Substitutions in a minibinder against Vibrio RsbS

The target is RsbS, a negative regulator of sigma-B, from Vibrio.

Target sequence: MKKSISISQLQNVLVATIQVDLSDEVLDDFRLHLLEKVGSHSISGVLIDLSEVKTLDRADFDKLFTIVKTVQVMGRRCLFVGIRPGIAMALVNIGYQTEQLPCVQSIDDGLHLVGGAGD

Starting binder sequence: SPARRRVIIRMTKREAREILAAYRAGNLPARYRGPRTYDIAAAAYLLLLQGDGPSDDELVDVDAA

Computed backbone of the complex, before any changes:
Amino acid sequence: MKKSISISQLQNVLVATIQVDLSDEVLDDFRLHLLEKVGSHSISGVLIDLSEVKTLDRADFDKLFTIVKTVQVMGRRCLFVGIRPGIAMALVNIGYQTEQLPCVQSIDDGLHLVGGAGD
Amino acid sequence: SPARRRVIIRMTKREAREILAAYRAGNLPARYRGPRTYDIAAAAYLLLLQGDGPSDDELVDVDAA
């Protein structure tokens, strides 16, 4: 069974839902498809939903963070959603400062922050 | 077994910053060292991830389970 990260659109916001185990192949595919969609004039922001993710290794998170930074360089807001305690502890151990991680607790909060500006 | 473990840790954002800085420097004060050290560090991190959330001195209950 091929696994991929689902990308849907709510209003002018792309929502990436992470419900599969990550790998280089999954993340490379995600990067390609996400960046193609972000180039659209109708997209104001991206939400990467981690609310169902219990664990995440350093290599996978480094790739996700690089994707976030790439979206930001393209001029769009990009936020993580729903970081759970297990992921938080991993981020402490990896050494990501909280100031590096734009995030919200829910999709609704994210949509409010990135979807309403009309940029 | 009983219901899922619940780990509620109460702190301010100011305390959370002190805890994480000390944790990363290897200088965590003795009152935080022990079986709950990781729960405390996770709670501190989660609290600081809140953007326009509580003020620095507001006590917040954080579920670190």
């Amino acid at each position: 069974m091929k696994k991929s990260i689902s990308i849907s659109q709510l209003q002018n916001v792309l929502v990436a839902t992470i419900q599969v185990d990550l790998s280089d192949e999954v993340l490379d595919d995600f990067r390609l498809h996400l960046l193609e969609k972000v180039g659209s004039h109708s997209i104001s922001g991206v939400l990467i939903d981690l609310s169902e993710v219990k664990t995440l290794d350093r290599a996978d998170f480094d790739k996700l963070f690089t994707i976030v930074k790439t979206v930001q360089v393209m001029g769009r807001r990009c936020l993580f959603v729903g970081i759970r305690p297990g992921i938080a502890m991993a981020l402490v151990n990896i050494g990501y400062q909280t100031e590096q991680l734009p995030c919200v607790q829910s999709i609704d909060d994210g949509l409010h922050l990135v979807g309403g500006a009309g940029d | 077994s009983p219901a899922r473990r619940r780990v509620i840790i109460r702190m301010t954002k100011r305390e959370a910053r002190e805890i994480l800085a000390a944790y990363r420097a290897g200088n965590l004060p003795a009152r935080y060292r022990g079986p709950r050290t990781y729960d405390i560090a996770a709670a501190a991190y989660l609290l600081l991830l809140q953007g326009d959330g509580p003020s620095d001195d507001e006590l917040v209950d954080v579920d670190a389970a």

All structures and binding effects described here are computed predictions, and none has been measured.

1. Q: In the starting binder, Leu48 rests against target Thr98, and Asp63 grazes target Pro85. Suppose L48N and D63W are present. Is the binder predicted to become poorer? A: Yes, much poorer. The variant has no reliable modelled pose. Trading leucine for a polar amide may spoil the packing on Thr98, but that effect cannot be separated from the added bulk of tryptophan.

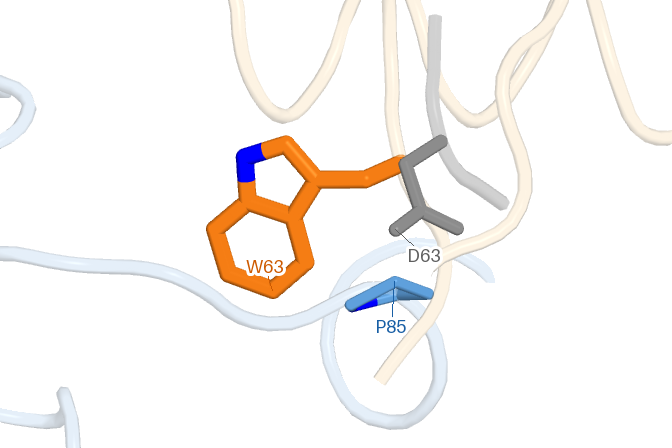
D63W near target Pro85, with the variant laid onto the earlier design's pose, the old side chain in gray, the new one in orange and the target in blue. The close-ups each come from a single predicted structure, whose polar contacts are dashed; the text counts only contacts that most of the models share.

2. Q: Leu46, in the binder's second helix, lies against target Ile83, Pro85 and Ala88. How does L46I rate as a modification to predicted binding? A: Harmful, most likely. Its new contacts cannot be assigned with confidence. Isoleucine matches leucine in size and is also nonpolar, so the likely problem is shape: it branches closer to the backbone.

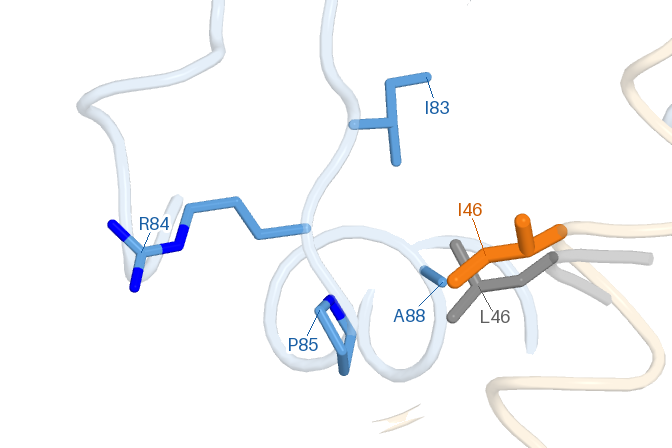
L46I beside target Ile83, Arg84, Pro85 and Ala88.

3. Q: Ala42, in the binder's second helix, touches target Met89. Would A42W be considered an affinity-maturing change in the predictions? A: No, it sharply erodes predicted affinity. No dependable pose emerges. Alanine often sits where two surfaces come close together, and there is probably no room here for an indole ring.

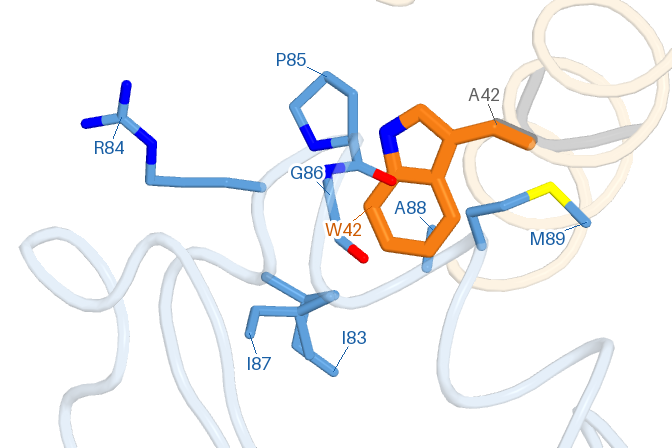
A42W, laid onto the earlier design's pose, with target residues Ile83 through Met89.

4. Q: Binder Leu48, also in the second helix, contacts target Thr98. Suppose L48F is present. Is a poorer binder expected? A: Yes, a far poorer one. How the variant sits on the target is uncertain. Phenylalanine keeps the position nonpolar, which suggests that hydrophobicity is not enough and that leucine's size or shape matters.

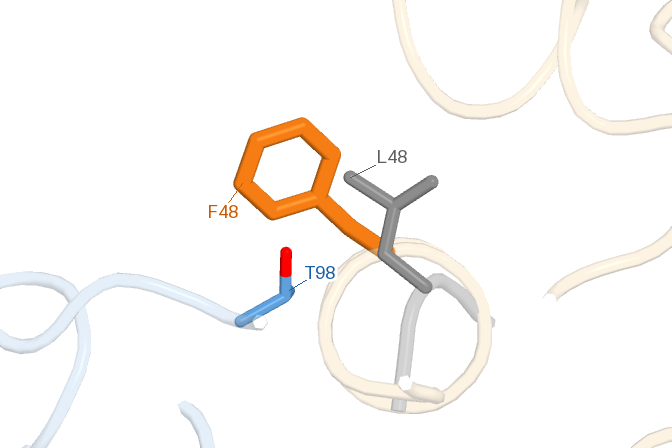
L48F next to target Thr98.

5. Q: Tyr23, in the binder's first helix, covers target Met89 and Val92 and hydrogen-bonds to Asn93. Binder Leu49, in the second helix, nestles among target Ile83, Thr98, Leu101 and Cys103. How do Y23R and L49M together rate for predicted binding? A: Very harmful, most likely. The modelled complex is too uncertain to interpret. Arginine brings charge to a largely nonpolar patch, and methionine replaces a branched side chain with a more flexible one; either could be responsible.

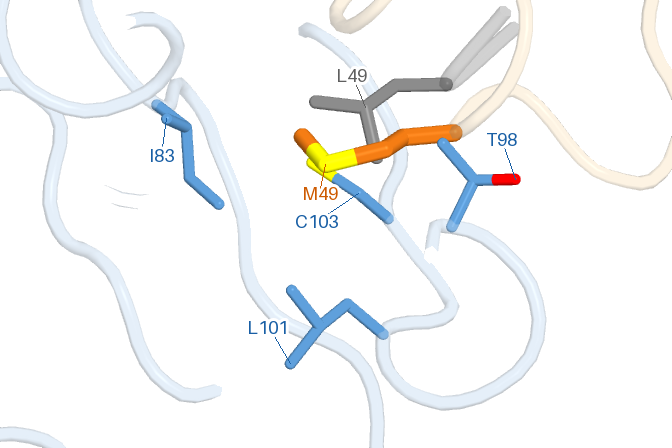
L49M among target Ile83, Thr98, Leu101 and Cys103.

6. Q: Binder Tyr23 reaches target Met89, Val92 and Asn93. Would Y23V be expected to mature affinity? A: No, it erodes predicted affinity. No trustworthy pose is available, but valine is much shorter and has no hydroxyl. It probably gives up both the ring's packing and the hydrogen bond to Asn93.

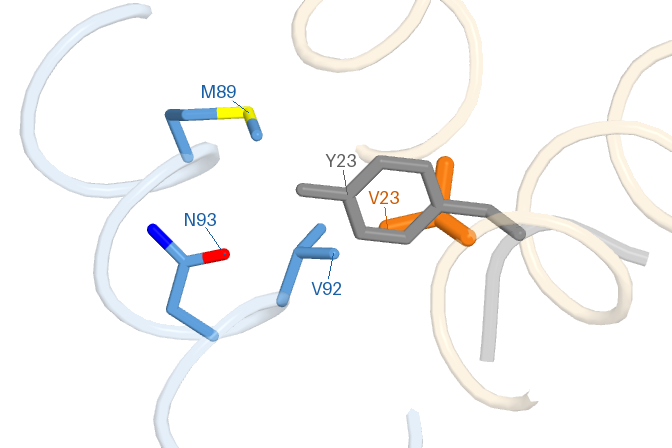
Y23V with target Met89, Val92 and Asn93.

7. Q: Leu20, in the binder's first helix, leans on target Val92. Suppose L20E is present. Does the binder become poorer in the predictions? A: Yes, by a wide margin. Its placement on the target is unresolved. A carboxylate is costly to remove from water, and a valine side chain offers nothing in return, which plausibly explains the loss.

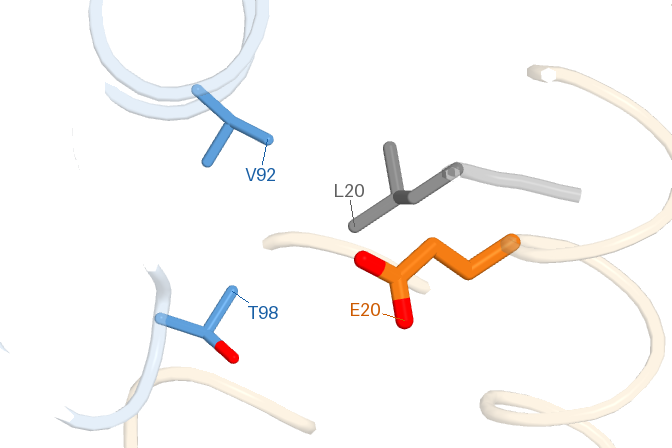
L20E with target Val92 and Thr98.

8. Q: Tyr38, in the binder's second helix, lies against target Met89. How does Y38F rate as a modification to predicted binding? A: Harmful, most likely. The variant lacks a reliable pose. Only a hydroxyl is removed, so a polar group may be useful here, although the original contact with Met89 does not explain why.

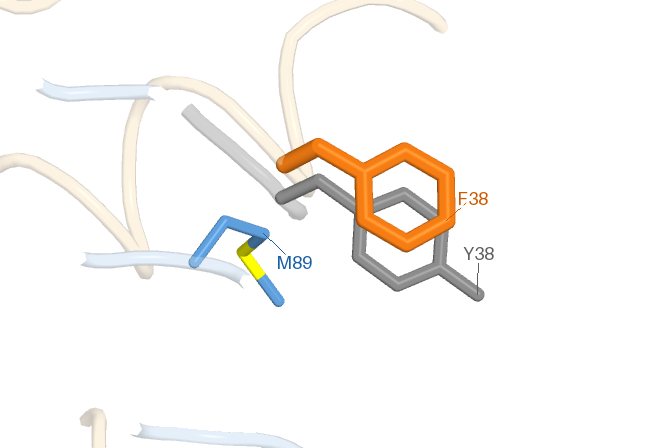
Y38F beside target Met89.

9. Q: Arg24, in the binder's first helix, hydrogen-bonds to target Gln97 and the backbone of Tyr96, while binder Leu46 touches target Ile83, Pro85 and Ala88. Would R24Y with L46D be predicted to mature affinity? A: No, computed affinity falls steeply. No convincing pose is found. Tyrosine may fail to reproduce arginine's hydrogen bonds, and aspartate puts charge at a nonpolar site, but the share of each is unknown.

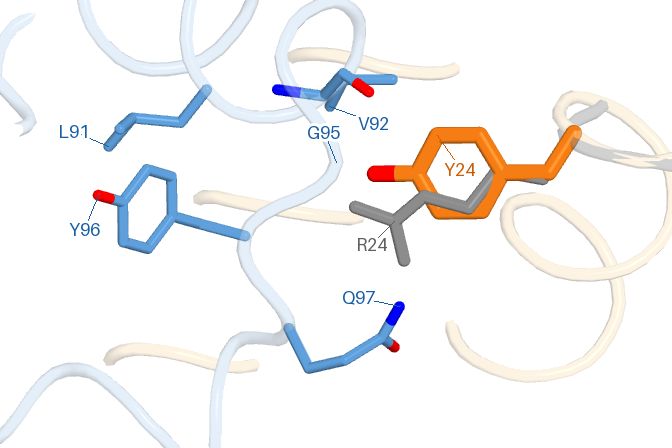
R24Y, laid onto the earlier design's pose, with target Leu91, Val92, Gly95, Tyr96 and Gln97.

10. Q: Binder Leu20 touches target Val92. Tyr45, in the binder's second helix, sits among target Ala88, Leu91, Val92, Tyr96, Thr98 and Leu101 and hydrogen-bonds to the Tyr96 backbone. Suppose L20M and Y45S are present. Is a poorer binder predicted? A: Yes, a poorer one. The new contacts are uncertain. Serine would probably leave the ring's space largely empty, though the methionine may also contribute.

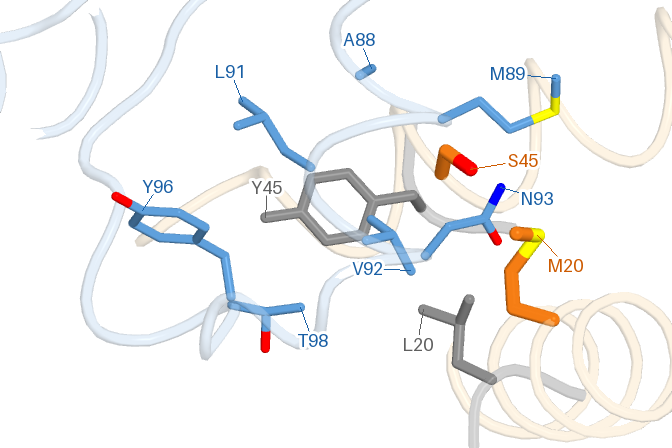
Y45S and L20M with target residues including Ala88, Leu91, Val92, Tyr96 and Thr98.

11. Q: Binder Leu46 meets target Ile83, Pro85 and Ala88. How does L46V rate for predicted binding? A: Very harmful, most likely. The pose is again unreliable. Valine branches near the backbone as isoleucine does, and is shorter still. Its larger penalty suggests that this position needs leucine's reach as well as its shape, and valine is also less at home in a helix.

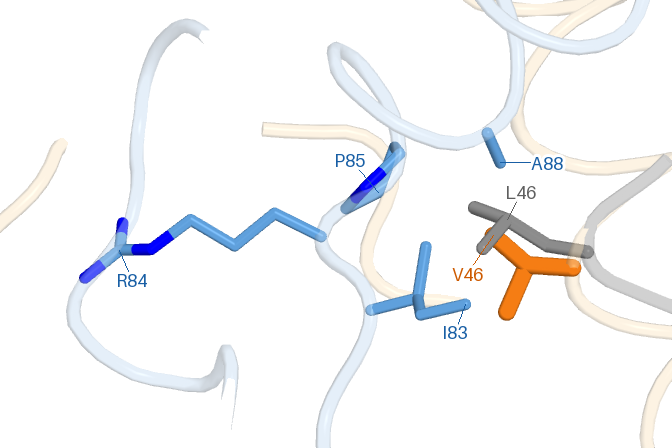
L46V beside target Ile83, Arg84, Pro85 and Ala88.

12. Q: Gln50, in the binder's second helix, only brushes target Gln105. Would Q50Y be considered affinity-maturing in the predictions? A: Yes, it matures predicted affinity. Tyr50 lies against target Cys103, Val104 and Gln105 and hydrogen-bonds to the backbone of Ile83. The gain probably comes from pairing a broad ring with a polar tip where glutamine contributes little. This variant replaces the starting binder as the best design so far.

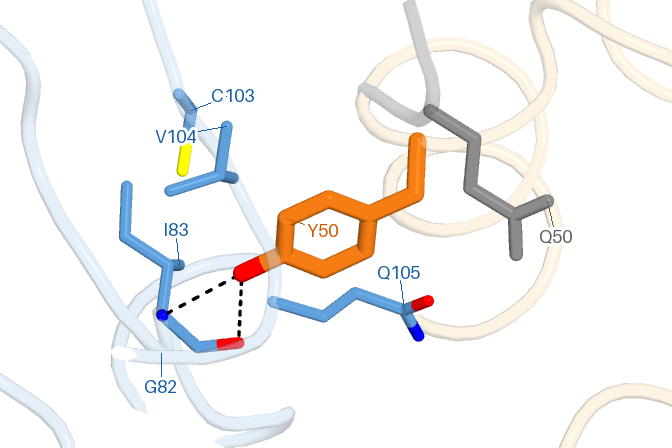
Q50Y with target Gly82, Ile83, Cys103, Val104 and Gln105.

13. Q: Ala64, in a loop at the binder's end, has marginal contact with target Pro85. Suppose A64Y is added to the design carrying Q50Y. Is the binder expected to become poorer? A: Yes, poorer. Tyr64 does settle against Pro85, so the contacts do not explain the decline. An added contact need not improve a design, and Ala64 stays.

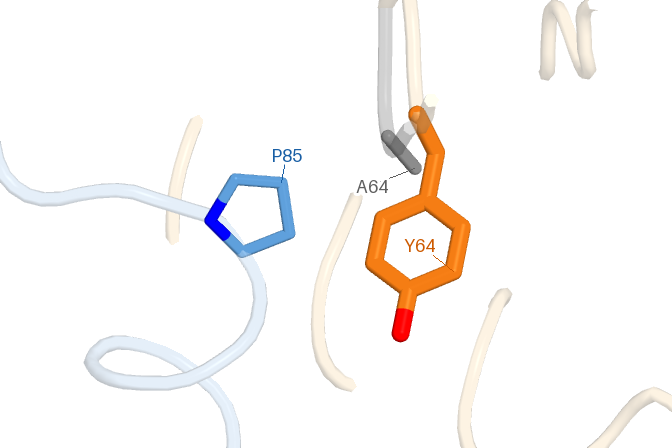
A64Y near target Pro85.

14. Q: Binder Tyr38 touches target Met89, and binder Tyr45 occupies the site around target Leu91 and Val92, with a hydrogen bond to the Tyr96 backbone. How do Y38D and Y45F together rate for predicted binding? A: Beneficial, most likely. Asp38 still touches Met89. Phe45 keeps target Ala88, Leu91, Val92, Thr98 and Leu101 but loses both the packing and the hydrogen bond with Tyr96, and binder Leu49 loses contact with target Leu101. The mostly nonpolar site may suit a plain ring, and position 38 may prefer a polar group, consistent with Y38F. Neither substitution can be credited alone, and both join Q50Y in the best design so far.

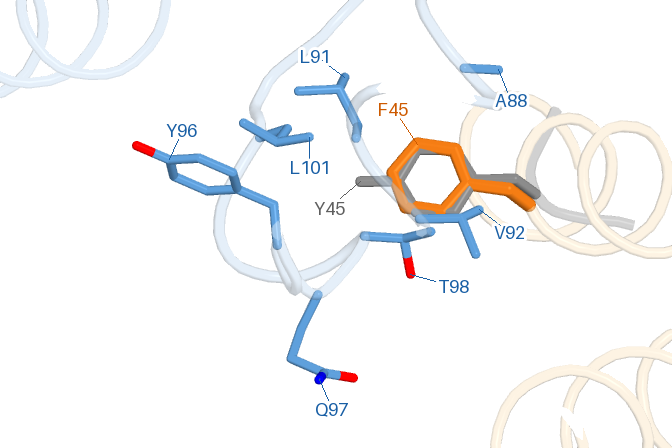
Y45F among target Ala88, Leu91, Val92, Tyr96, Gln97, Thr98 and Leu101.

15. Q: Ala41, in the binder's second helix, contacts target Met89. Would A41V be expected to mature affinity? A: Yes, predicted affinity rises. Val41 keeps Met89 and also reaches target Val92. Elsewhere, binder Ala42 gains contact with target Pro85, while binder Arg24 loses one with target Gly95. The slightly larger nonpolar side chain probably fills spare room against the target helix. A41V is carried forward.

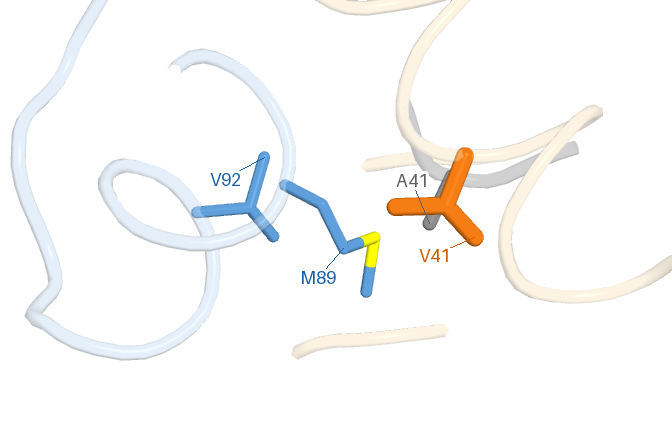
A41V beside target Met89 and Val92.

16. Q: In the best design so far, now including A41V, binder Leu49 touches target Ile83, Thr98, Cys103 and, once more, Leu101. Suppose L49T is present. Is a poorer binder predicted? A: Yes, a much poorer one. Thr49 keeps Thr98 and Cys103 but loses Ile83 and Leu101, and binder Tyr50 loses its hydrogen bond to the Ile83 backbone. Threonine seems too short and polar for this site, and the disturbance appears to spread to its neighbor.

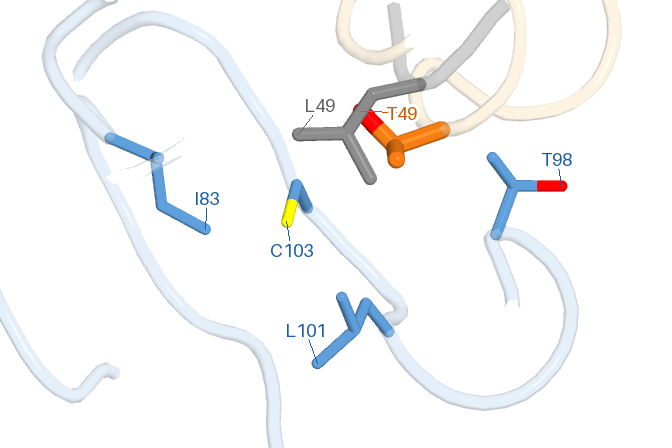
L49T with target Ile83, Thr98, Leu101 and Cys103.

17. Q: Binder Arg24 hydrogen-bonds to target Gln97 and the Tyr96 backbone, and binder Leu49 contacts target Ile83, Thr98, Leu101 and Cys103. How do R24M and L49M together rate for predicted binding? A: Very harmful, most likely. Met24 rests on target Gly95 and makes neither hydrogen bond, while Met49 loses Thr98 and keeps the other partners. The missing polar links, a poorer fit at position 49, or both could account for the result. Neither substitution is kept.

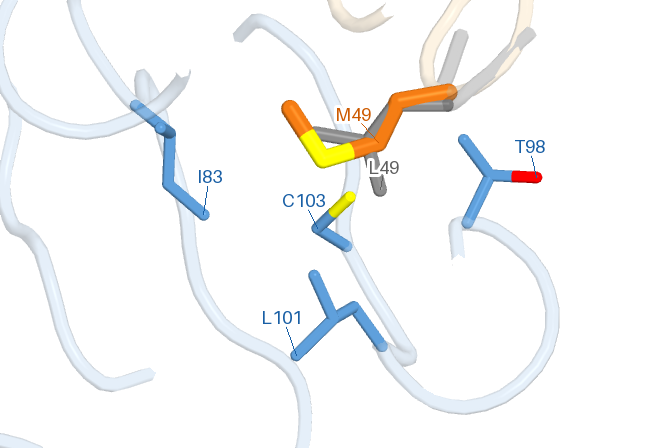
L49M beside target Ile83, Thr98, Leu101 and Cys103.

18. Q: Binder Leu49 sits among target Ile83, Thr98, Leu101 and Cys103, and the binder's terminal Ala65 skims target Pro85. Would L49N with A65I be predicted to mature affinity? A: No, it severely erodes computed affinity. Asn49 retains packing only with Thr98, hydrogen-bonds to the backbone of target Glu99, and forms a backbone-to-backbone hydrogen bond with Cys103. Ile65 still hardly reaches Pro85. Binder Arg24 and Tyr50 lose their hydrogen bonds to target Gln97 and Ile83, respectively, and binder Leu46 loses Pro85. The new polar bonds apparently cannot replace nonpolar packing, in line with L49T, though A65I may share the blame.

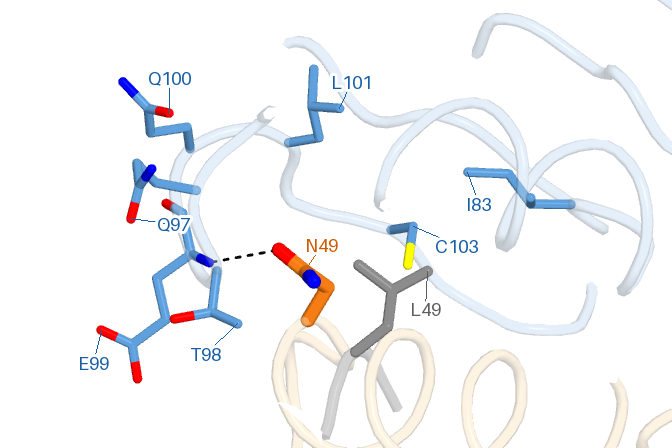
L49N with target residues including Ile83, Thr98, Glu99, Leu101 and Cys103.

The best design overall is variant 15, which carries Y38D, A41V, Y45F and Q50Y. It is predicted to bind far better than the starting binder, and its interface is modelled with confidence.

Final binder sequence: SPARRRVIIRMTKREAREILAAYRAGNLPARYRGPRTDDIVAAAFLLLLYGDGPSDDELVDVDAA

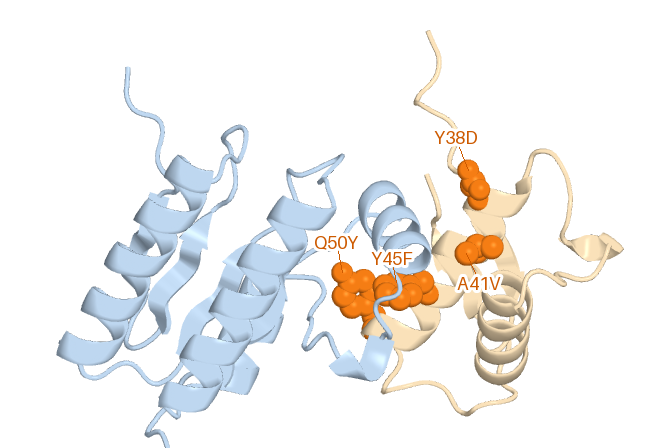
The whole final complex, with the target in pale blue, the binder in pale orange and the side chains that differ from the start as orange spheres.

Against this target, the predictions favor a closely fitted, mostly nonpolar face on the binder's second helix. Phe45 sits among target Ala88, Leu91, Val92, Gln97, Thr98 and Leu101. Leucine is preferred at binder position 46, against target Ile83, Pro85 and Ala88; at 48, against Thr98; and at 49, against Ile83, Thr98, Leu101 and Cys103. Beside target Met89, binder position 41 benefits from valine, while 42 does far better with alanine than with tryptophan. Tyrosine at binder position 50 extends the interface to target residues 103 to 105 and adds a hydrogen bond to the target backbone.

On the binder's first helix, the favored design keeps nonpolar Leu20 against target Val92, aromatic Tyr23 with its hydrogen bond to target Asn93, and Arg24 with its bonds to target Tyr96 and Gln97. The support for Arg24 comes only from paired substitutions, and binder Asp38 and Phe45 are likewise favored only as a pair.

The predictions argue against charged or small polar side chains at the nonpolar positions, branching near the backbone at binder position 46, and large rings at 42 or 48. They also give no support for adding bulk at the binder's tail, near target Pro85.